# Reading a minibinder's interface, swap by swap

We begin with an 89-residue helical minibinder sitting against a Panacea domain-containing protein from Lactobacillaceae.

Target sequence, possibly a single domain: MKSTIQYIEEKNNVANWFIKKSYDNSMKITPKKLQKLLYYSYAWGLVFLNETAEDINIKPFNGHFEAWVHGPVDSSIYKQYKKYGYQPIRELITDNVNIEDENVEDVLTQVWNIYGKFEADELEALTHHEEPWIKARHGLDPLTSTNAHLNDEIIFNFYGSKLNQNG

Starting binder: MKKLSKEEAAVLSVRTMLEVAAALFVSGNEEGAEKVAKRLEKYIEDPEKVKKVMRKMKNSGKYDEGLEEKLEFLKKNLKGVDFNPKDYN

Backbone model:
């Protein structure tokens, strides 16, 4: 029996949340850094919002991450922010940062506190050595592009295992 | 829904810094790895010990291992370092 997927928040609202968070902390955020923060918020959202890898019904937003050369990328967010290239995003965020769900906002806050301190290239290096991106590459040469998707079950299991090792 | 305590979040943050340092080191960016390892200074009594452990990893051939094995190598060689920090952001 197919399960209905529930997406709790809008993807663009999550992106705006990180841009505003960076601004409020006097930090620069590039499109690459935004993508990595979105990826980790999606990944940890899967872990915190669900019980098992086999029954992932609740997602923090409708993220769609592909195994690009420089780490996981959501293509729709890429298209929206590519105009900045490798430069900081310079748009002011208005009052329309609408994260209503307290559980999702807690995930975003934890991701910011853990990953927000790193530069884009540091986060890229981290993703290159993590199973979800590696598995999606299917052994492709590191410089060969692909649109292959990262697998949600692999994401859930990989990051969820970090909590067990901490215990 | 799972929630992290303040202490659990700090432990995960320290672990993530170790993982980033290991990833940078494996990628050949030893200077970048050292910079991240120095951010652990607040949580690690001897930052030079972290630098020595990373060089030991490179010299022992652990350079080509997976991230989890590199993290375990770091943890084993940093035994006695406090990973329960009192202060975090």
């Amino acid at each position: 029996m197919k399960s209905t997927i529930q997406y709790i928040e809008e993807k663009n609202n999550v992106a705006n949340w990180f841009i505003k968070k960076s601004y409020d902390n006097s930090m620069k955020i590039t499109p690459k850094k935004l993508q990595k923060l979105l990826y980790y918020s999606y990944a940890w959202g899967l872990v915190f919002l669900n019980e098992t890898a086999e029954d992932i019904n609740i997602k923090p937003f409708n993220g769609h991450f592909e195994a690009w050369v420089h780490g996981p990328v959501d293509s729709s967010i890429y298209k929206q922010y590519k105009k900045y290239g490798y430069q900081p995003i310079r748009e002011l965020i208005t009052d329309n940062v609408n994260i209503e769900d307290e559980n999702v906002e807690d995930v975003l806050t934890q991701v910011w506190n853990i990953y927000g301190k790193f530069e884009a290239d540091e986060l890229e290096a981290l993703t290159h050595h993590e199973e979800p991106w590696i598995k999606a590459r299917h052994g492709l040469d590191p410089l060969t592009s692909t649109n292959a998707h990262l697998n949600d079950e692999i994401i859930f299991n990989f990051y969820g295992s970090k909590l067990n090792q901490n215990g | 829904m799972k929630k992290l305590s303040k202490e659990e979040a700090a432990v995960l943050s320290v672990r993530t810094m170790l993982e980033v340092a290991a990833a940078l080191f494996v990628s050949g960016n030893e200077e970048g790895a050292e910079k991240v390892a120095k951010r652990l200074e607040k949580y690690i009594e001897d930052p030079e010990k972290v630098k020595k452990v990373m060089r030991k990893m490179k010299n022992s051939g652990k350079y080509d291992e997976g991230l989890e094995e590199k993290l375990e190598f770091l943890k084993k060689n940093l035994k006695g370092v406090d990973f329960n920090p009192k202060d975090y952001n």

The binder's first helix lies across the target's I114, Y115, F118, A125, L126 and H129, while its N-terminal loop rests against the target's F48 and L49. Every structure and every verdict on binding here comes from computation, with nothing measured.

Each variant is built on the best design so far, the incumbent, and compared with it. Swapped residues always belong to the binder, and the residues they touch belong to the target.

## 1. A23K+V36Y+E68D

A23 sits against the target's A125 and H129, V36 grazes F118 and E122, and E68 has no lasting contact. What happens when all three change?

The combination is expected to hurt badly. No reliable pose emerges, so contacts cannot tell us why, though lysine or tyrosine may be too bulky here.

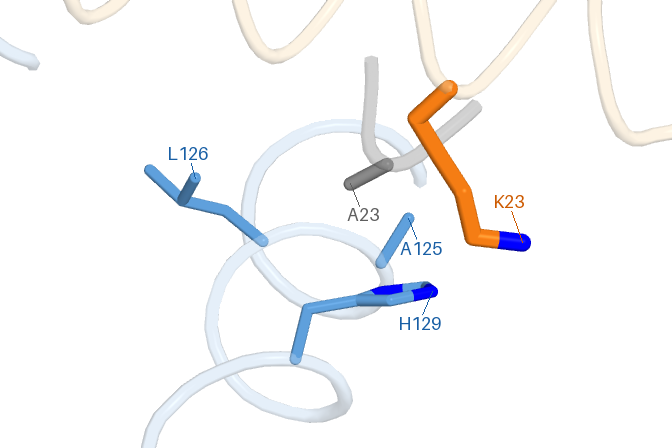
A23K near the target's A125, L126 and H129, with the old side chain gray, the new one orange and target residues blue. Here and below, any dashes link polar atoms that lie close in one sampled model; the text follows the consensus of the predictions, so the two can differ.

## 2. M1I+L24N

M1 touches the target's L49 and N103, and L24 touches E122 and A125. How much do these side chains matter?

Predicted binding hardly moves. I1 keeps the N103 contact, and N24 hydrogen-bonds to the backbone of E122, perhaps offsetting lost packing. The incumbent stays.

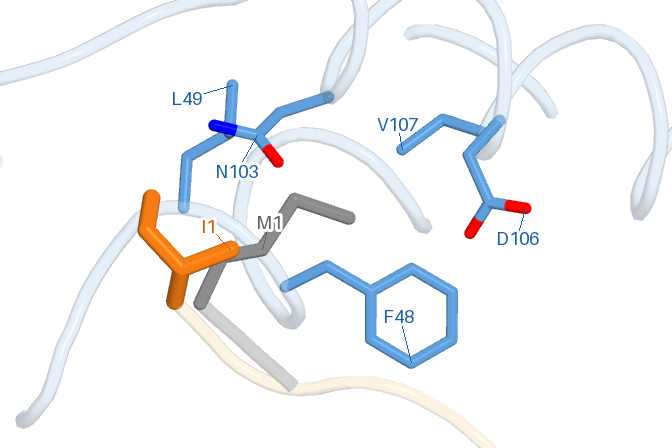
M1I beside the target's F48, L49 and N103.

## 3. R15N+E19Y+E68V

R15 lies against the target's Q165 and like-charged K162. E19 forms a salt bridge with K162 near like-charged E130, while E68 has no partner. What does removing three charges do?

Little change is expected. N15 loses contact, V68 makes none, and Y19 only brushes L126 and K162. Relieved repulsion may balance the lost bridge.

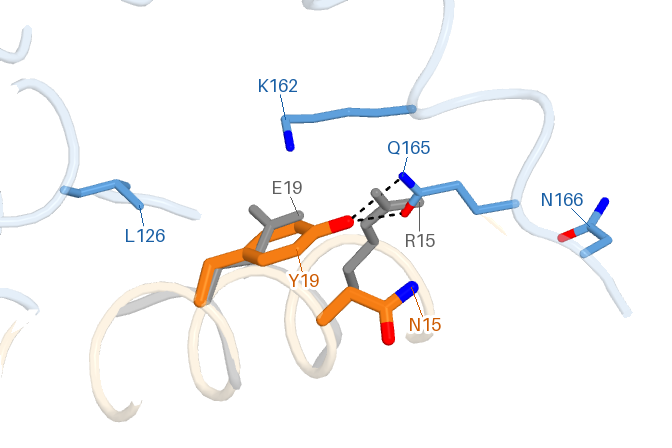
E19Y and R15N with the target's L126, K162 and Q165.

## 4. S13G+N89L

S13 hydrogen-bonds to the target's K117, and N89 makes no regular contact. Where do glycine and leucine leave us?

They leave predicted binding about level, although the pose shifts. G13 merely grazes I114, which suggests the serine's bond is dispensable.

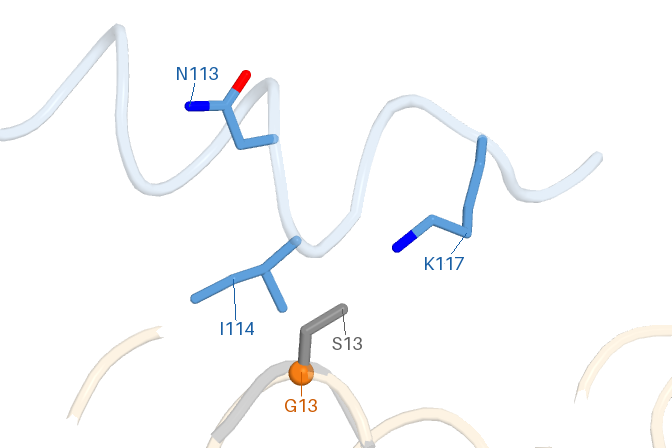
S13G near the target's N113, I114 and K117.

## 5. K2L+K3R

K2 leans on the target's F48 and hydrogen-bonds to the backbones of V47 and F48, while K3 skims N103 and D106. Does reworking this loop matter?

The pair is expected to be neutral. L2 stays against F48 without those bonds, and a new hydrogen bond from R3 to N103 may compensate.

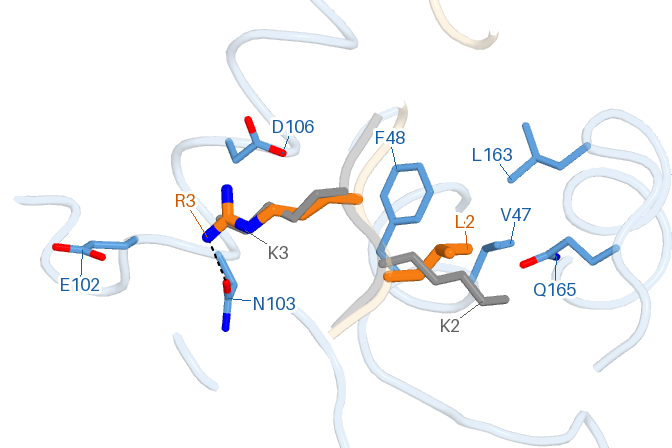
K2L and K3R with the target's V47, F48, N103 and D106.

## 6. K2L+A9L+V20A

K2 holds the target's V47 and F48, A9 just reaches Q110, and V20 nestles against F118 and L126. What if we redistribute the hydrophobic bulk?

The prediction is a draw. L2 meets F48 and L163, L9 meets I114, and A20 keeps only F118. Packing gained may cancel packing lost.

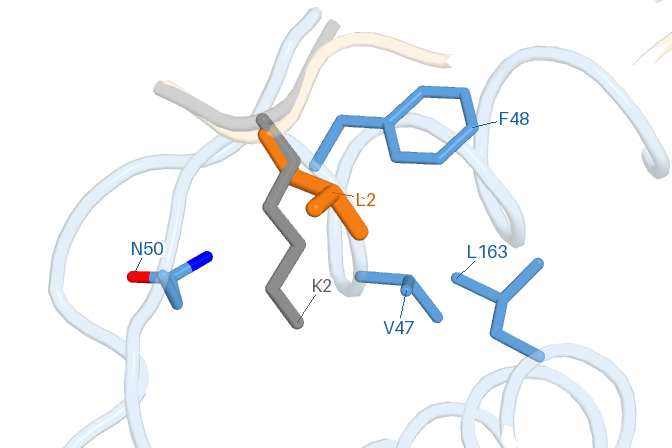
K2L beside the target's V47, F48 and L163.

## 7. L4R+E19N+L67A

L4 rests on the target's F48, E19 pairs with K162, and L67 touches H129. How does the binder take these swaps?

They are expected to hurt a great deal. R4 reaches F48 and L163, but N19 loses the bridge, and both A67 and the binder's S27 let go of H129. Since variant 3 tolerates losing the bridge, the missing leucines are plausible suspects.

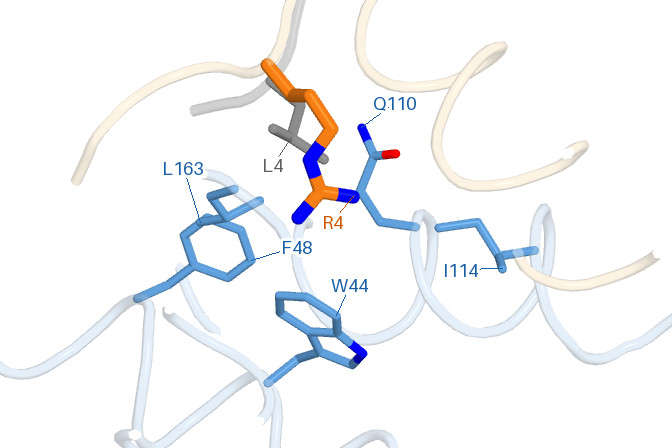
L4R among the target's W44, F48 and L163.

## 8. L4D+A9H+V26E

L4 contacts the target's F48, A9 grazes Q110, and V26 lies against H129. What do polar replacements bring?

This set is expected to hurt. D4 hydrogen-bonds to Q110, H9 meets N113 and I114, and E26 stays on H129. But the pose shifts and the binder's loop loses its hold on F48 and L49, a greasy patch that probably suits aspartate poorly.

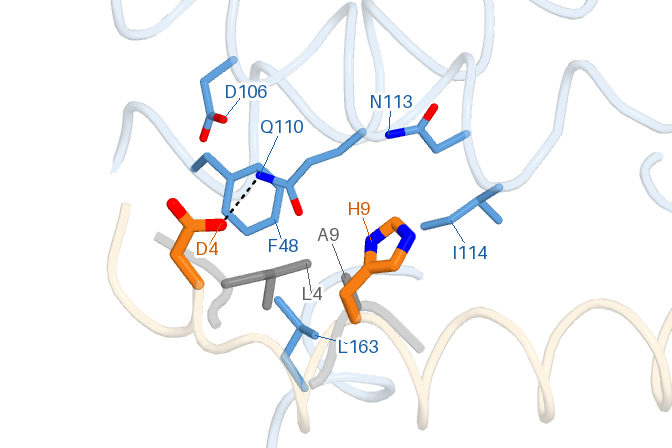
L4D and A9H with the target's F48, Q110, N113 and I114.

## 9. K2Y+T16M+M17V

K2 engages the target's V47 and F48, T16 sits among I114, Y115 and F118, and M17 touches F118. What follows from reshaping all three?

Predicted binding suffers heavily. In a shifted pose, Y2 and V17 lose contact, and M16 trades F118 for L126. Uncovering F118 may be costly, though no swap is isolated.

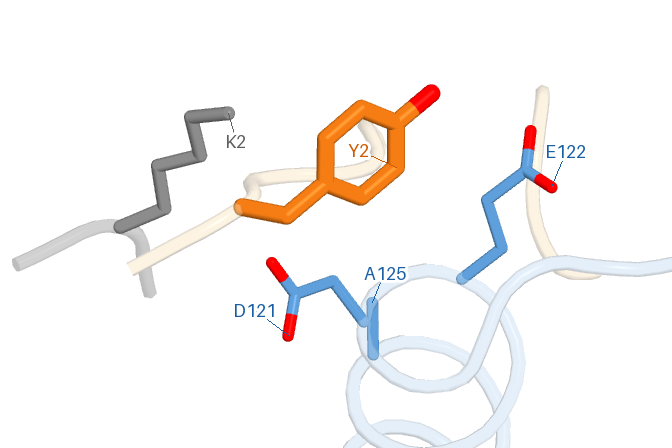
K2Y with the target's D121, E122 and A125, the old binder laid onto the new pose.

## 10. E7K+K49M+K70Y

These residues, in binder helices 1, 3 and 4, have no stable contact with the target. What would you expect from changing them?

The trio is expected to help, and it becomes the incumbent. The new side chains make no lasting contact either. Elsewhere, the binder's V36 meets the target's E122 and its Y43 meets K117, while its S27 loses the bond to H129. The contacts offer no clear explanation, so the effect may be indirect.

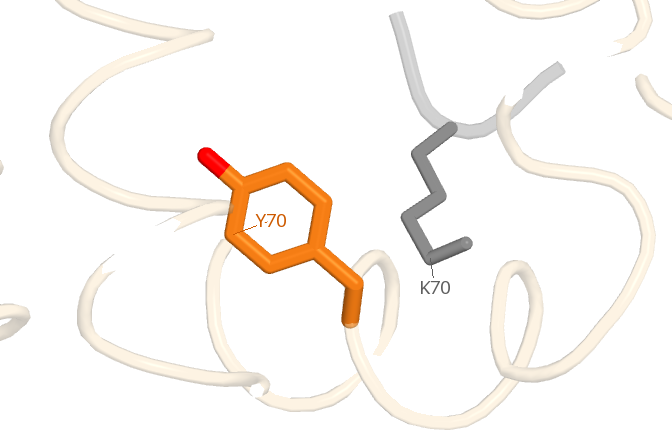
K70Y, with the old binder laid onto the new pose and no target residue close enough to draw.

## 11. R15N+V20N

R15 now touches the target's K162 and hydrogen-bonds to Q165, while V20 fits against F118, E122 and L126. How do two asparagines fare?

They are expected to hurt severely, leaving no trustworthy pose. R15N is tolerated in variant 3, so suspicion falls on putting a polar amide against the target's hydrophobic F118 and L126.

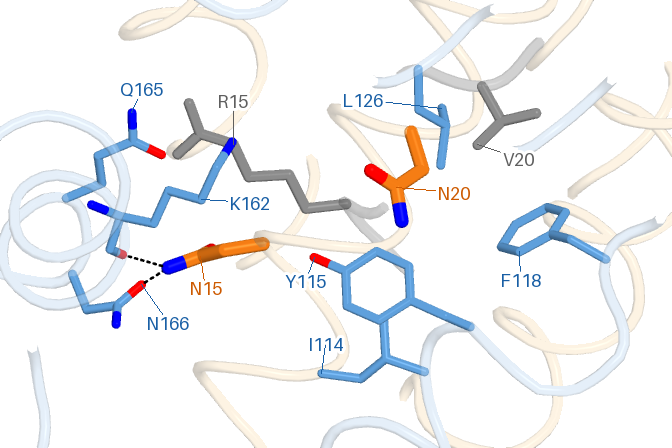
V20N and R15N with the target's F118, L126, K162 and Q165.

## 12. E19A+K52L

E19 bridges to the target's K162, and K52 lightly touches G167. What if both become nonpolar?

The swaps are expected neither to help nor to hurt. A19 grazes L126, and L52 has no partner. The bridge appears to be worth little overall, perhaps because the target's E130 also repels glutamate.

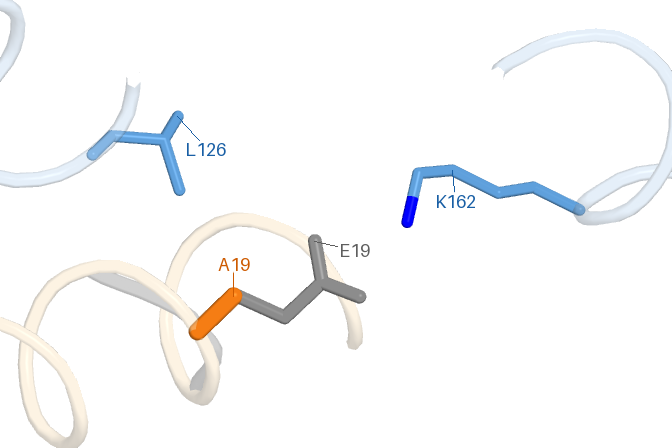
E19A near the target's L126 and K162.

## 13. E19W+V20M

E19 pairs with the target's K162, and V20 contacts F118, E122 and L126. What do larger side chains do here?

A steep loss is predicted. W19 scarcely reaches L126, M20 adds L123 to its contacts, and the binder's T16 comes off F118. Methionine may crowd a site that accepts valine or alanine, though tryptophan could share the blame.

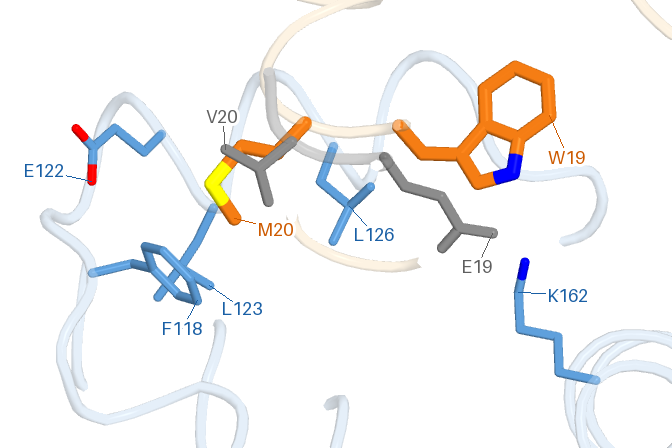
V20M and E19W with the target's F118, L123, L126 and K162.

## 14. E19M+L24F

E19 has its bridge to the target's K162, and L24 rests on A125. Does more hydrophobic surface change the picture?

It is expected to hurt sharply. M19 gains L126 and F24 touches E122 and A125, while the binder's V26 leaves H129. The contacts do not explain so large a drop. Position 19 has tolerated both alanine and tyrosine, so the ring at 24 may be the poorer fit.

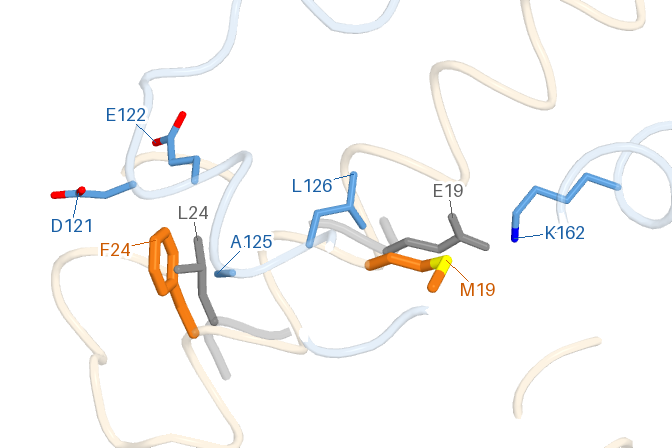
L24F and E19M with the target's E122, A125, L126 and K162.

## 15. K3I+K56T

K3 skims the target's N103 and D106, while K56 touches N166 and hydrogen-bonds to its backbone. What are these lysines worth?

Replacing them makes little predicted difference. I3 keeps the same faint contacts and T56 settles against Q165, suggesting the target's tail is undemanding.

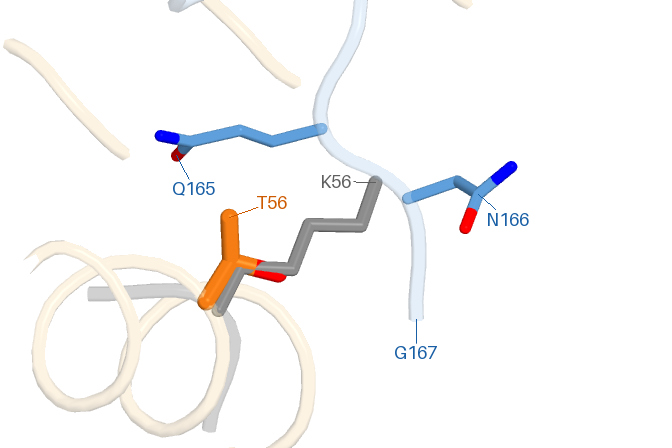
K56T beside the target's Q165, N166 and G167.

## 16. M1Y+K56S

M1 touches the target's L49 and N103, and K56 holds N166. How do tyrosine and serine compare?

Expected binding is essentially unchanged. Y1 spreads across F48, L49 and V107 and hydrogen-bonds to D106 and the N103 backbone, while S56 only grazes Q165. Gains and losses may cancel, or the extra contacts may add little.

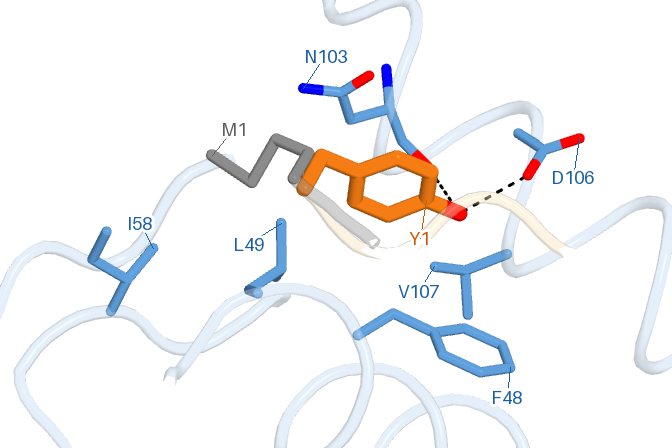
M1Y among the target's F48, L49, N103, D106 and V107.

## 17. M17Y+Y43E

M17 lies against the target's K117 and F118, and Y43, in helix 2, also touches K117. What happens with a ring at 17 and an acid at 43?

This pair is expected to help, and it makes a new incumbent. Y17 keeps both contacts, and E43 forms a salt bridge with K117. Charge pairing and aromatic packing could each contribute, and we cannot separate them.

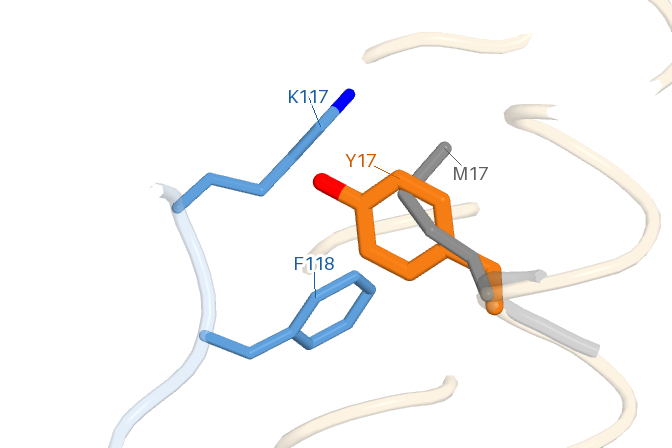
M17Y against the target's K117 and F118.

## What does this target want?

The best design overall carries E7K+M17Y+Y43E+K49M+K70Y. Its predicted binding is far better than the starting design's, and its interface is modelled with confidence.

Final binder: MKKLSKKEAAVLSVRTYLEVAAALFVSGNEEGAEKVAKRLEKEIEDPEMVKKVMRKMKNSGKYDEGLEEYLEFLKKNLKGVDFNPKDYN

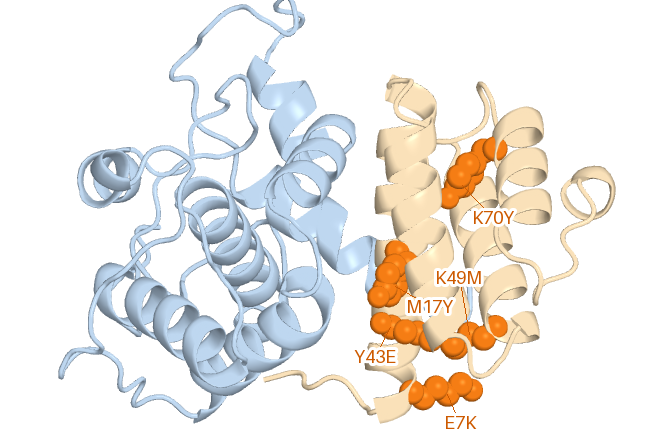
The final complex, with the target pale blue, the binder pale orange and side chains that differ from the start as orange spheres.

The predictions favor a helix covering the target's I114, F118, A125 and L126. On the binder, that means threonine at 16, methionine or tyrosine at 17, a small nonpolar residue at 20 and alanine at 23. They also favor leucine at 4 against the target's F48 and, alongside tyrosine at 17, an acid at 43 facing the target's K117. Binder positions 1, 3, 13, 15 and 56 look more forgiving, and the salt bridge from 19 appears optional.

The predictions disfavor variants with a polar or long side chain at 20, extra bulk at 23 or 24, or a charge at 4. Because the swaps come in groups, each of these preferences is an inference. Together they suggest that a close fit around the target's F118 matters more than simply adding contacts.